A minibinder for a Ruegeria ATP-binding protein

Our target is an ATP-binding protein from Ruegeria, or possibly one domain of it.

Target sequence: MRAVWPMDQKVTFQMLKAEIQLANTLSAVPGLLDQLDRTLAAMDVPDADAFQVKLALEELITNAINYGFDAGQTSQLEVALQRQNEDLICELRDHGRIFNPLDVVEPDVTLDVDHRKVGGLGVFFVRQVMDDVSYERAGNMNVMRLRKTLGREGE

The site is mostly helical. It offers hydrophobic patches around L26, V29 and L33, around F51 and L55, and around L121, F124 and F125, along with a polar stretch formed by E58, E59, T62 and N66.

We start from this 66-residue binder: MTLAKLYIIDGKYYLRVYAFDLENPKSAHEVYSGEITEEIAKKFGLKAGSTYLNDKDAKELIEILR

A model of the two together, with the target as the first chain:
Amino acid sequence: MRAVWPMDQKVTFQMLKAEIQLANTLSAVPGLLDQLDRTLAAMDVPDADAFQVKLALEELITNAINYGFDAGQTSQLEVALQRQNEDLICELRDHGRIFNPLDVVEPDVTLDVDHRKVGGLGVFFVRQVMDDVSYERAGNMNVMRLRKTLGREGE
Amino acid sequence: MTLAKLYIIDGKYYLRVYAFDLENPKSAHEVYSGEITEEIAKKFGLKAGSTYLNDKDAKELIEILR
């Protein structure tokens, strides 16, 4: 069996694409996080990368839920994940009101540690752990696109 | 820096707590996940969504949560 597979190549199938839907409620977020754990593992995403992606998506998703819809408004969000070689591409889609979280001015996190809520600090984290982050309003849909090159910190 | 994510679902309070260095955000890791009381949420000013805590408040919170 090893003679057919050169080197240390994995023999198992790797998931390359996934799409997850969730309701626009905070109560749906814990289940999404559990599903992200399983999905990213199935995509063979290293644990450190998977954790950073999961936390970044959690920040963006909870912001979209909290700021994108009126109380009682029912909608769905979509998270699309795709592995392209050593890049993980994540896309968050929602039909909330127009809101680009990347337009929020990043706080100077070194000046005032007494502030417990800083509007741009979650986006600061996302920008620091992802290799590319972009926003687009496509018709009535907000689309956040994230890219992370996997395994770089482990070199 | 410590990030507290609070979820209020059917009157119950669920907290996820992450610690990271502002100079190295990729160091982020989970230090707590579980249900908490409303009293604890009020004591630390936690609201639904994200609350960032300084090191002193974060230490006290984790000590109470174990």

Nothing here is measured: every structure and every effect on binding is a computational prediction. Each design mutates the best binder so far, which we call the incumbent, and is compared with it.

Design 1. We begin with H29->R on the binder's third strand, where histidine only grazes target F51. Should the binder carry it, its predicted affinity will hold about steady. Arginine also just grazes F51, and binder S50 loses its hydrogen bond to target E59. The position seems too peripheral to matter much, and the incumbent stays.

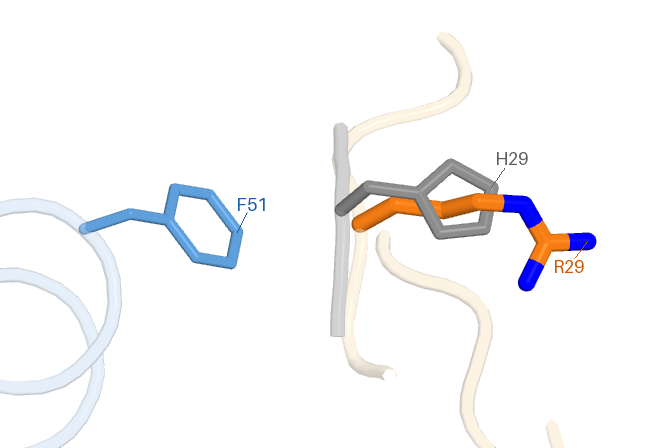
H29->R beside target F51, with the old side chain gray, the new one orange and target residues blue. Throughout, dashed lines are the polar contacts of just the one model drawn; the discussion ignores those that don't recur across predictions.

Design 2. Next come L3->I on the first strand and L22->I in a loop. L3 brushes target L55 and E59, while L22 brushes target V109, L121 and F124. The pair, placed in the incumbent, shifts predicted binding favorably. I3 now rests against E59, I22 rests against F124, and binder Y52 gains a hydrogen bond to E59. Branching nearer the backbone may improve the fit, though we cannot divide the credit. Both mutations carry forward.

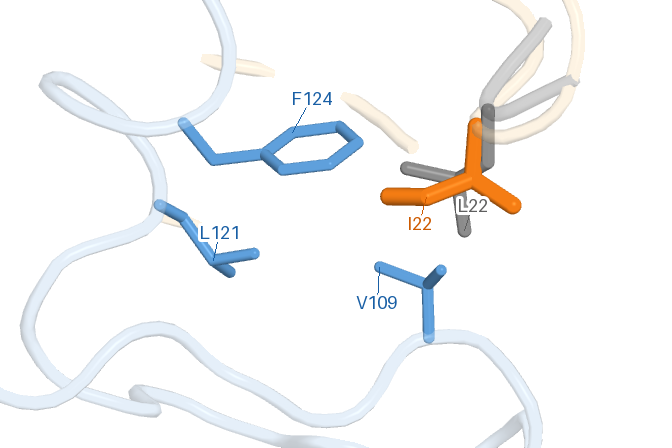
L22->I with target V109, L121 and F124.

Design 3. P25->K replaces a loop proline that lies against target F124, F125 and Q128. The model says this greatly weakens the interface. Lysine touches target Q52 instead, the whole binder shifts, and its M1 loses target L121. Proline probably both stiffens the loop and offers a compact nonpolar surface to the aromatic rings, which a flexible, charged chain does poorly. We keep the incumbent.

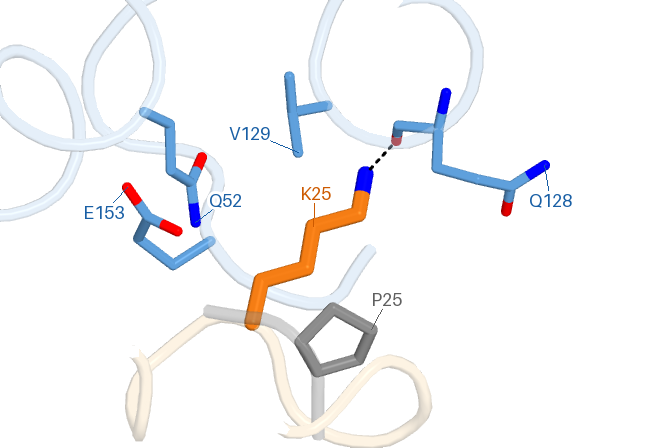
P25->K with target Q52, Q128, V129 and E153, the old binder overlaid on the new pose.

Design 4. Now take R16->K and Y52->K. On the second strand, R16 leans on target L33 near the like-charged target K54. On the fourth, Y52 hydrogen-bonds to target E59 and covers L121 and G122. Were the binder to take on both, the predicted result would be a large loss of binding. K16 hardly reaches L33, K52 retains only L121, and binder Y18 loses its hydrogen bond to target E58. Losing tyrosine's ring and hydroxyl is a plausible cause, but it is not isolated. The incumbent stands.

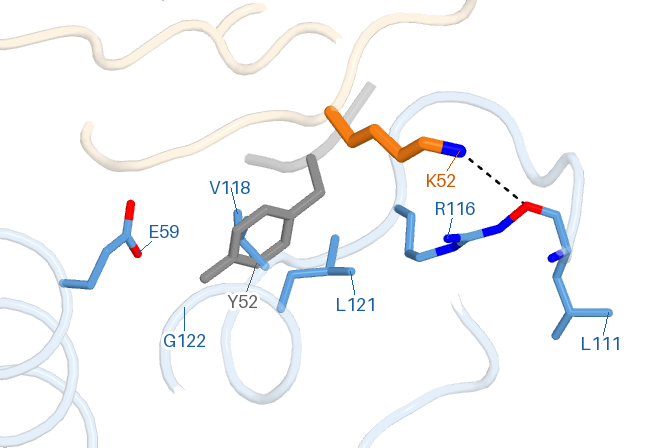
Y52->K with target E59, L111, R116, V118, L121 and G122.

Design 5. Two loop mutations follow, I22->R and N54->K. I22 sits against target F124, and N54 against target R116. Checking the computed affinity, we find it down. R22 still meets F124, but K54 leaves R116 and only skims target D112. Binder M1 loses target L121, and binder Y52 its bond to target E59. Positive charge may be unwelcome beside either a hydrophobic patch or an arginine. Neither mutation is kept.

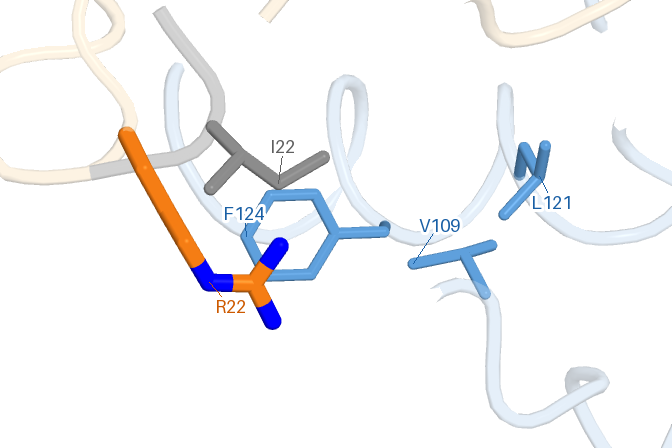
I22->R with target V109, L121 and F124.

Design 6. H29->R returns, now with D57->E in the binder's second helix. H29 grazes target F51, and D57 has no lasting target contact in the incumbent. This pair is expected to strengthen the complex. Yet R29 still only grazes F51, E57 finds no stable partner, and binder R16 loses target L33. The contacts do not explain the gain. H29->R alone was neutral on an earlier binder, hinting at E57 or the combination. This becomes the incumbent.

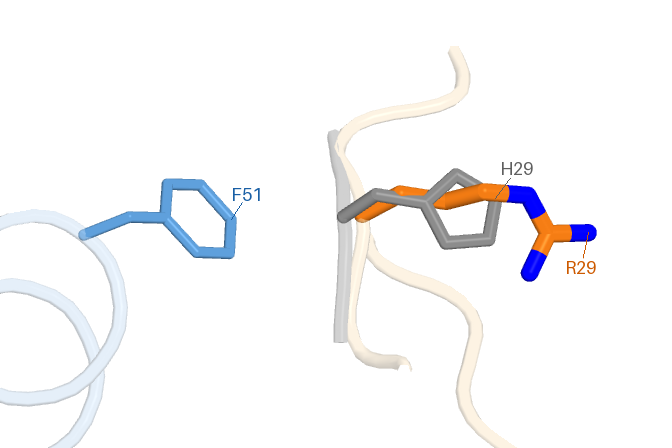
H29->R beside target F51.

Design 7. Consider K47->P and I62->L. Loop residue K47 forms a salt bridge with target D114, while I62, in the second helix, makes no consistent target contact. Should the binder carry these, its predicted affinity will fall sharply. Neither new residue engages the target. Binder K5 gains a salt bridge to target E58 but loses its hydrogen bond to target T62. The missing D114 bridge, a constrained loop or altered helix packing could each contribute. We discard both.

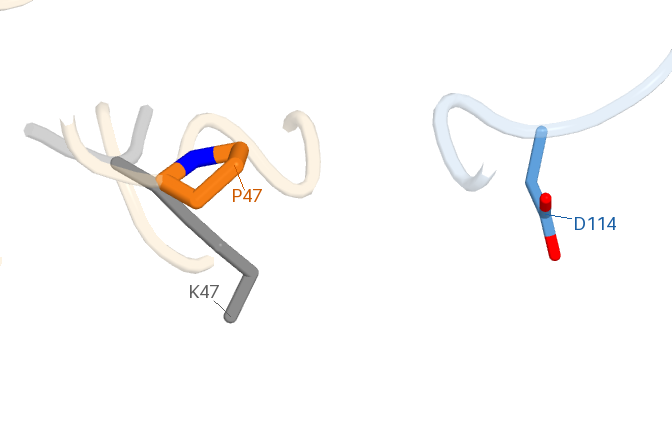
K47->P near target D114.

Design 8. Here we have I8->V and A48->M. I8, on the first strand, lightly touches target S27, and the loop backbone at A48 hydrogen-bonds to target N66. Placed in the incumbent, they shift modelled binding very unfavorably. V8 keeps the light touch, while M48 lies against target L26 and the N66 bond is gone. The larger side chain may displace the loop, although valine could share the blame. The incumbent remains.

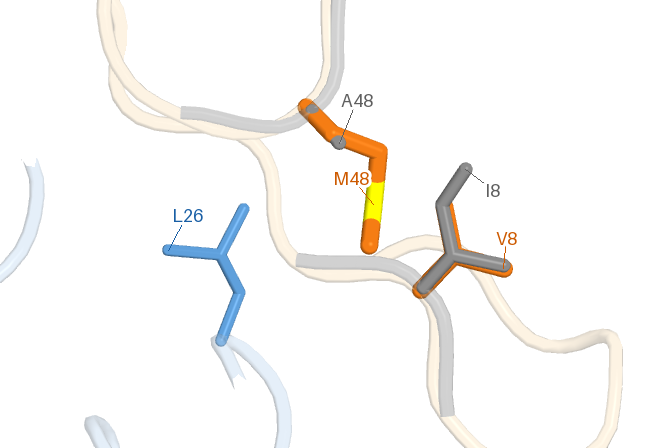
A48->M and I8->V with target L26.

Design 9. K5->N changes a first-strand lysine that rests on target E58, forms a salt bridge with E59 and hydrogen-bonds to T62. The model says it strengthens the interface. Asparagine hydrogen-bonds to both glutamates and still lies against E58. Binder S50 picks up T62, and binder R16 regains target L33. A short amide apparently suits this polar stretch better than a long cation, despite the neighboring negative charges. N5 joins the incumbent.

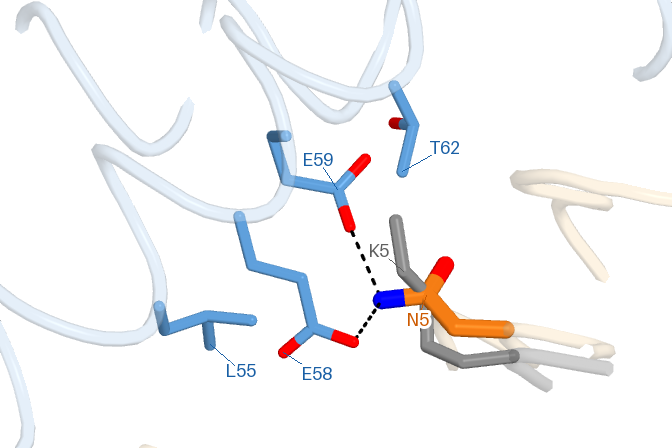
K5->N with target L55, E58, E59 and T62.

Design 10. Next are I3->L and Y18->R. I3 contacts target E59 and L121. Y18, on the second strand, covers target F51, L55 and E58, and hydrogen-bonds to E58. Were the binder to take these on, we would expect a loss of binding. L3 trades L121 for L55. R18 keeps L55 and forms a salt bridge with E58 but gives up F51, and binder N5 loses its bond to E58. The bridge seemingly cannot repay the disturbed packing, whichever mutation is responsible. Neither carries forward.

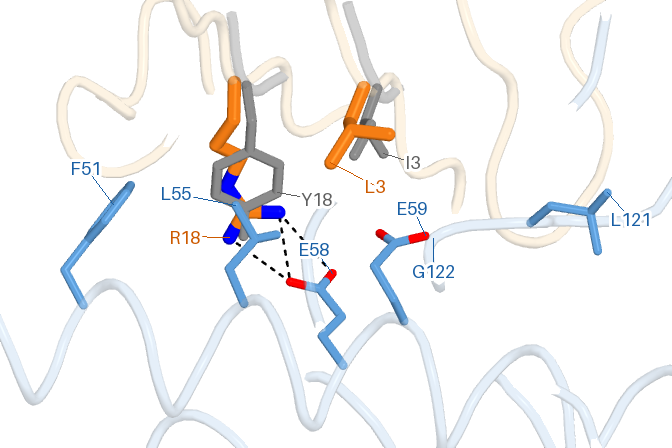
Y18->R and I3->L with target F51, L55, E58, E59, L121 and G122.

Design 11. F20->L alters a second-strand ring nestled against target L121, F124 and F125. On checking, predicted affinity is essentially flat. Leucine holds L121 and F125 but not F124, and binder P25 loses F125. Hydrophobic character seems to matter more here than aromaticity. The incumbent is unchanged.

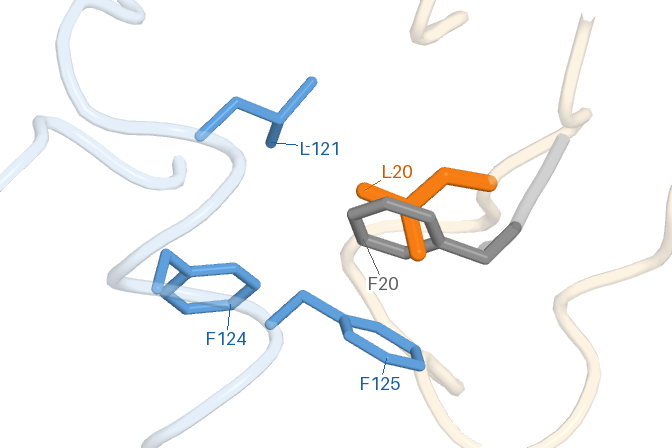
F20->L with target L121, F124 and F125.

Design 12. With I3->Y we revisit the isoleucine lying against target E59 and L121. The mutation is expected to weaken the complex substantially. Tyrosine hydrogen-bonds to E59 and reaches target L55, but leaves L121. Binder Y18, F20 and P25 lose packing against target E58, L121 and F124, respectively. The bulky ring probably unsettles its neighbors at a cost the new bond cannot cover. We keep I3.

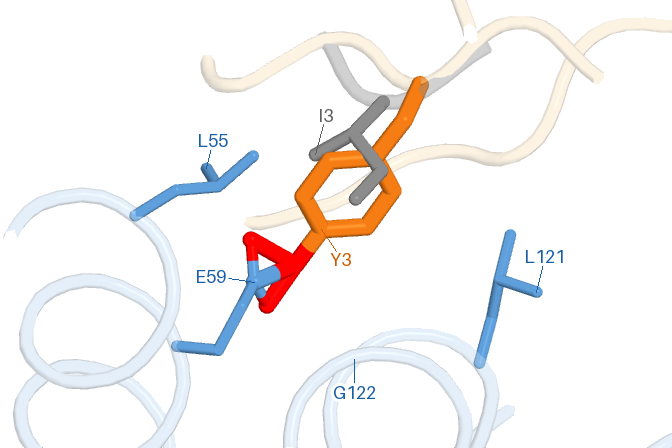
I3->Y with target L55, E59, L121 and G122.

Design 13. F44->R lies in the binder's first helix, where phenylalanine has no persistent target contact. Should the binder carry it, its computed affinity will stay about level. Arginine finds no partner either, though binder Y7 slips off target T62. Being outside the interface likely explains the tolerance. The incumbent stays.

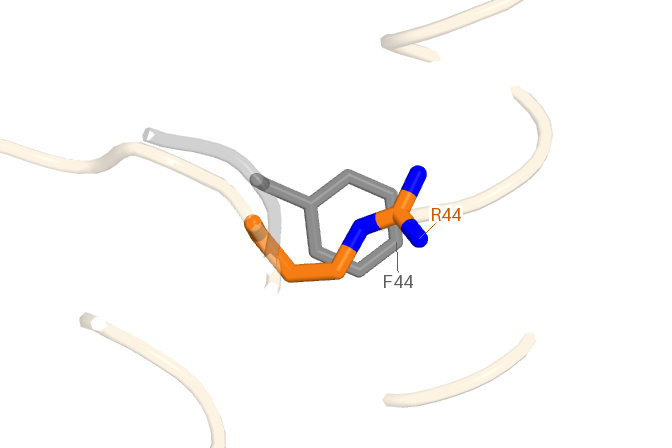
F44->R, with no target residue close enough to draw.

Design 14. Now I8->M accompanies R16->K. I8 brushes target S27, and R16 leans on target L33 near target K54. Placed in the incumbent, the pair leaves predicted binding roughly where it was. M8 brushes S27 and K16 holds L33, while binder Y52 gains target K117 and binder I22 loses target V109. Lysine's aliphatic stem can apparently stand in for arginine's, which points toward Y52->K as the trouble in design 4. Neither mutation is adopted.

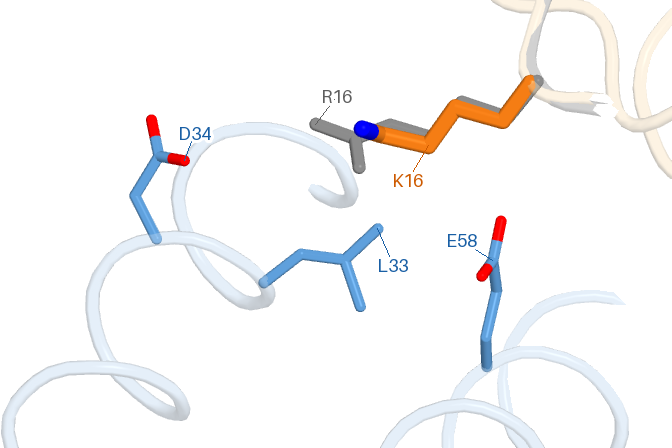
R16->K with target L33, D34 and E58.

Design 15. F44->H and E57->M change helical residues that both lack a regular target contact. The model says they leave the interface about as strong. Neither replacement engages the target, though binder Y52 adds a contact with target G119. So a negative charge at binder position 57 appears inessential. We stay with the incumbent.

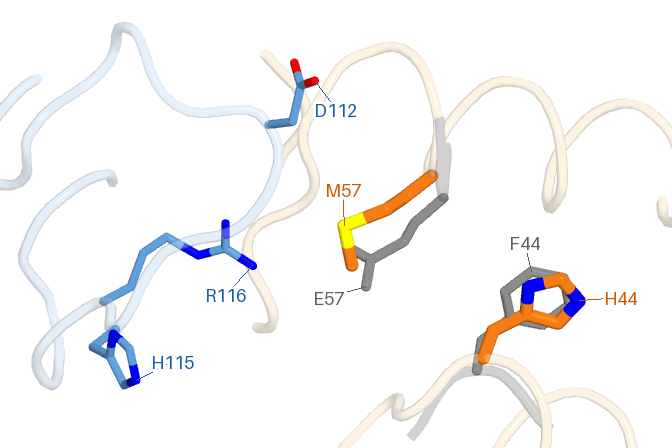
E57->M and F44->H with target D112, H115 and R116.

Design 16. Take G49->N with E57->T. Loop residue G49 skims target L26, T62 and N66, while E57 has no stable target partner. Were the binder to take on both, the predicted result would be a severe loss of binding. N49 skims L26 and N66, and T57 stays unengaged. Binder A48 loses its backbone bond to N66, Y7 loses T62, and F20 loses target L121. The loop may need glycine's small size and flexibility, but threonine, a poor helix former, could also contribute. Both are dropped.

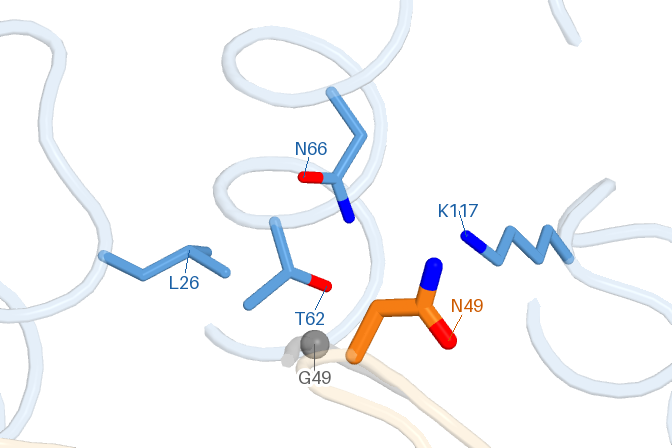
G49->N with target L26, T62, N66 and K117.

Design 17. Y18->V and F20->I replace rings on the second strand. Y18 covers target F51 and L55 and hydrogen-bonds to E58, while F20 meets target L121, F124 and F125. The pair is expected to leave the complex about as stable. V18 keeps F51 and L55, I20 keeps L121 and F125, and binder R16 forms a salt bridge with E58. Smaller hydrophobic residues seem sufficient, perhaps helped by that bridge. The incumbent holds.

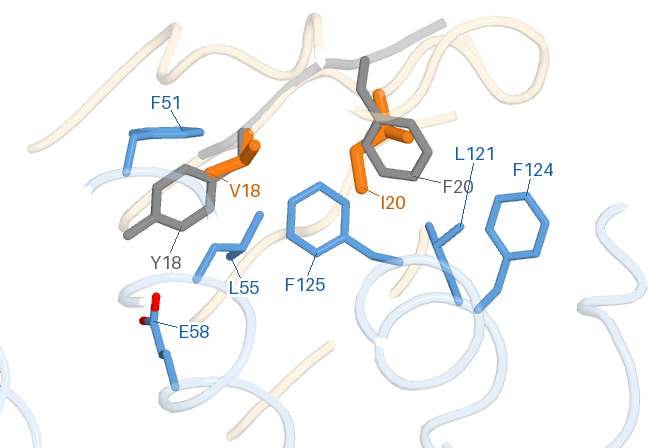
Y18->V and F20->I with target F51, L55, E58, L121, F124 and F125.

The best binder overall is design 9, carrying L3->I, K5->N, L22->I, H29->R and D57->E. It is predicted to bind far better than the start, with a confidently modelled interface.

Final sequence: MTIANLYIIDGKYYLRVYAFDIENPKSAREVYSGEITEEIAKKFGLKAGSTYLNDKEAKELIEILR

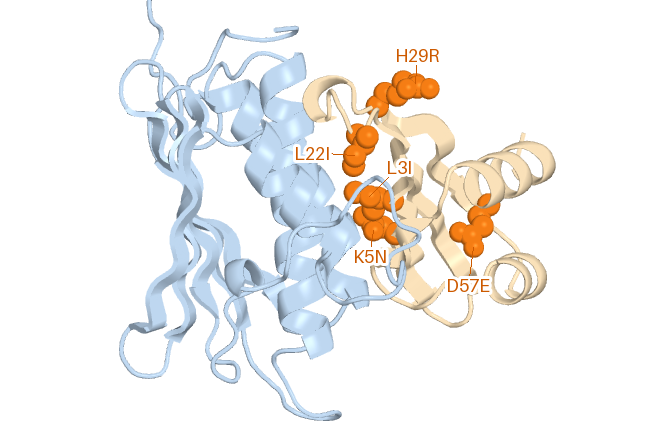
The final complex, with the target pale blue, the binder pale orange and side chains that differ from the start as orange spheres.

So what does this target want? The predictions favor nonpolar cover for its L121, F124 and F125, supplied by binder I3, F20, I22 and P25. Isoleucine is preferred at 3 and proline at 25, while 20 also accepts leucine or isoleucine. Target F51 and L55 suit tyrosine at binder position 18, or valine alongside I20. Binder Y7 covers target L26, V29 and P30, and arginine or lysine at 16 reaches target L33.

For target E58, E59 and T62, the predictions favor neutral hydrogen-bonding groups: binder N5, supported by Y7, S50 and Y52. They also favor keeping the binder's K47, A48 and G49 loop intact, with its backbone bond to target N66.

They disfavor tyrosine at binder position 3 and lysine at 25 and, less certainly because those mutations came in pairs, positive charge at 18, 22 or 52. Above all, they discourage buying a new salt bridge or hydrogen bond at the expense of the surrounding fit.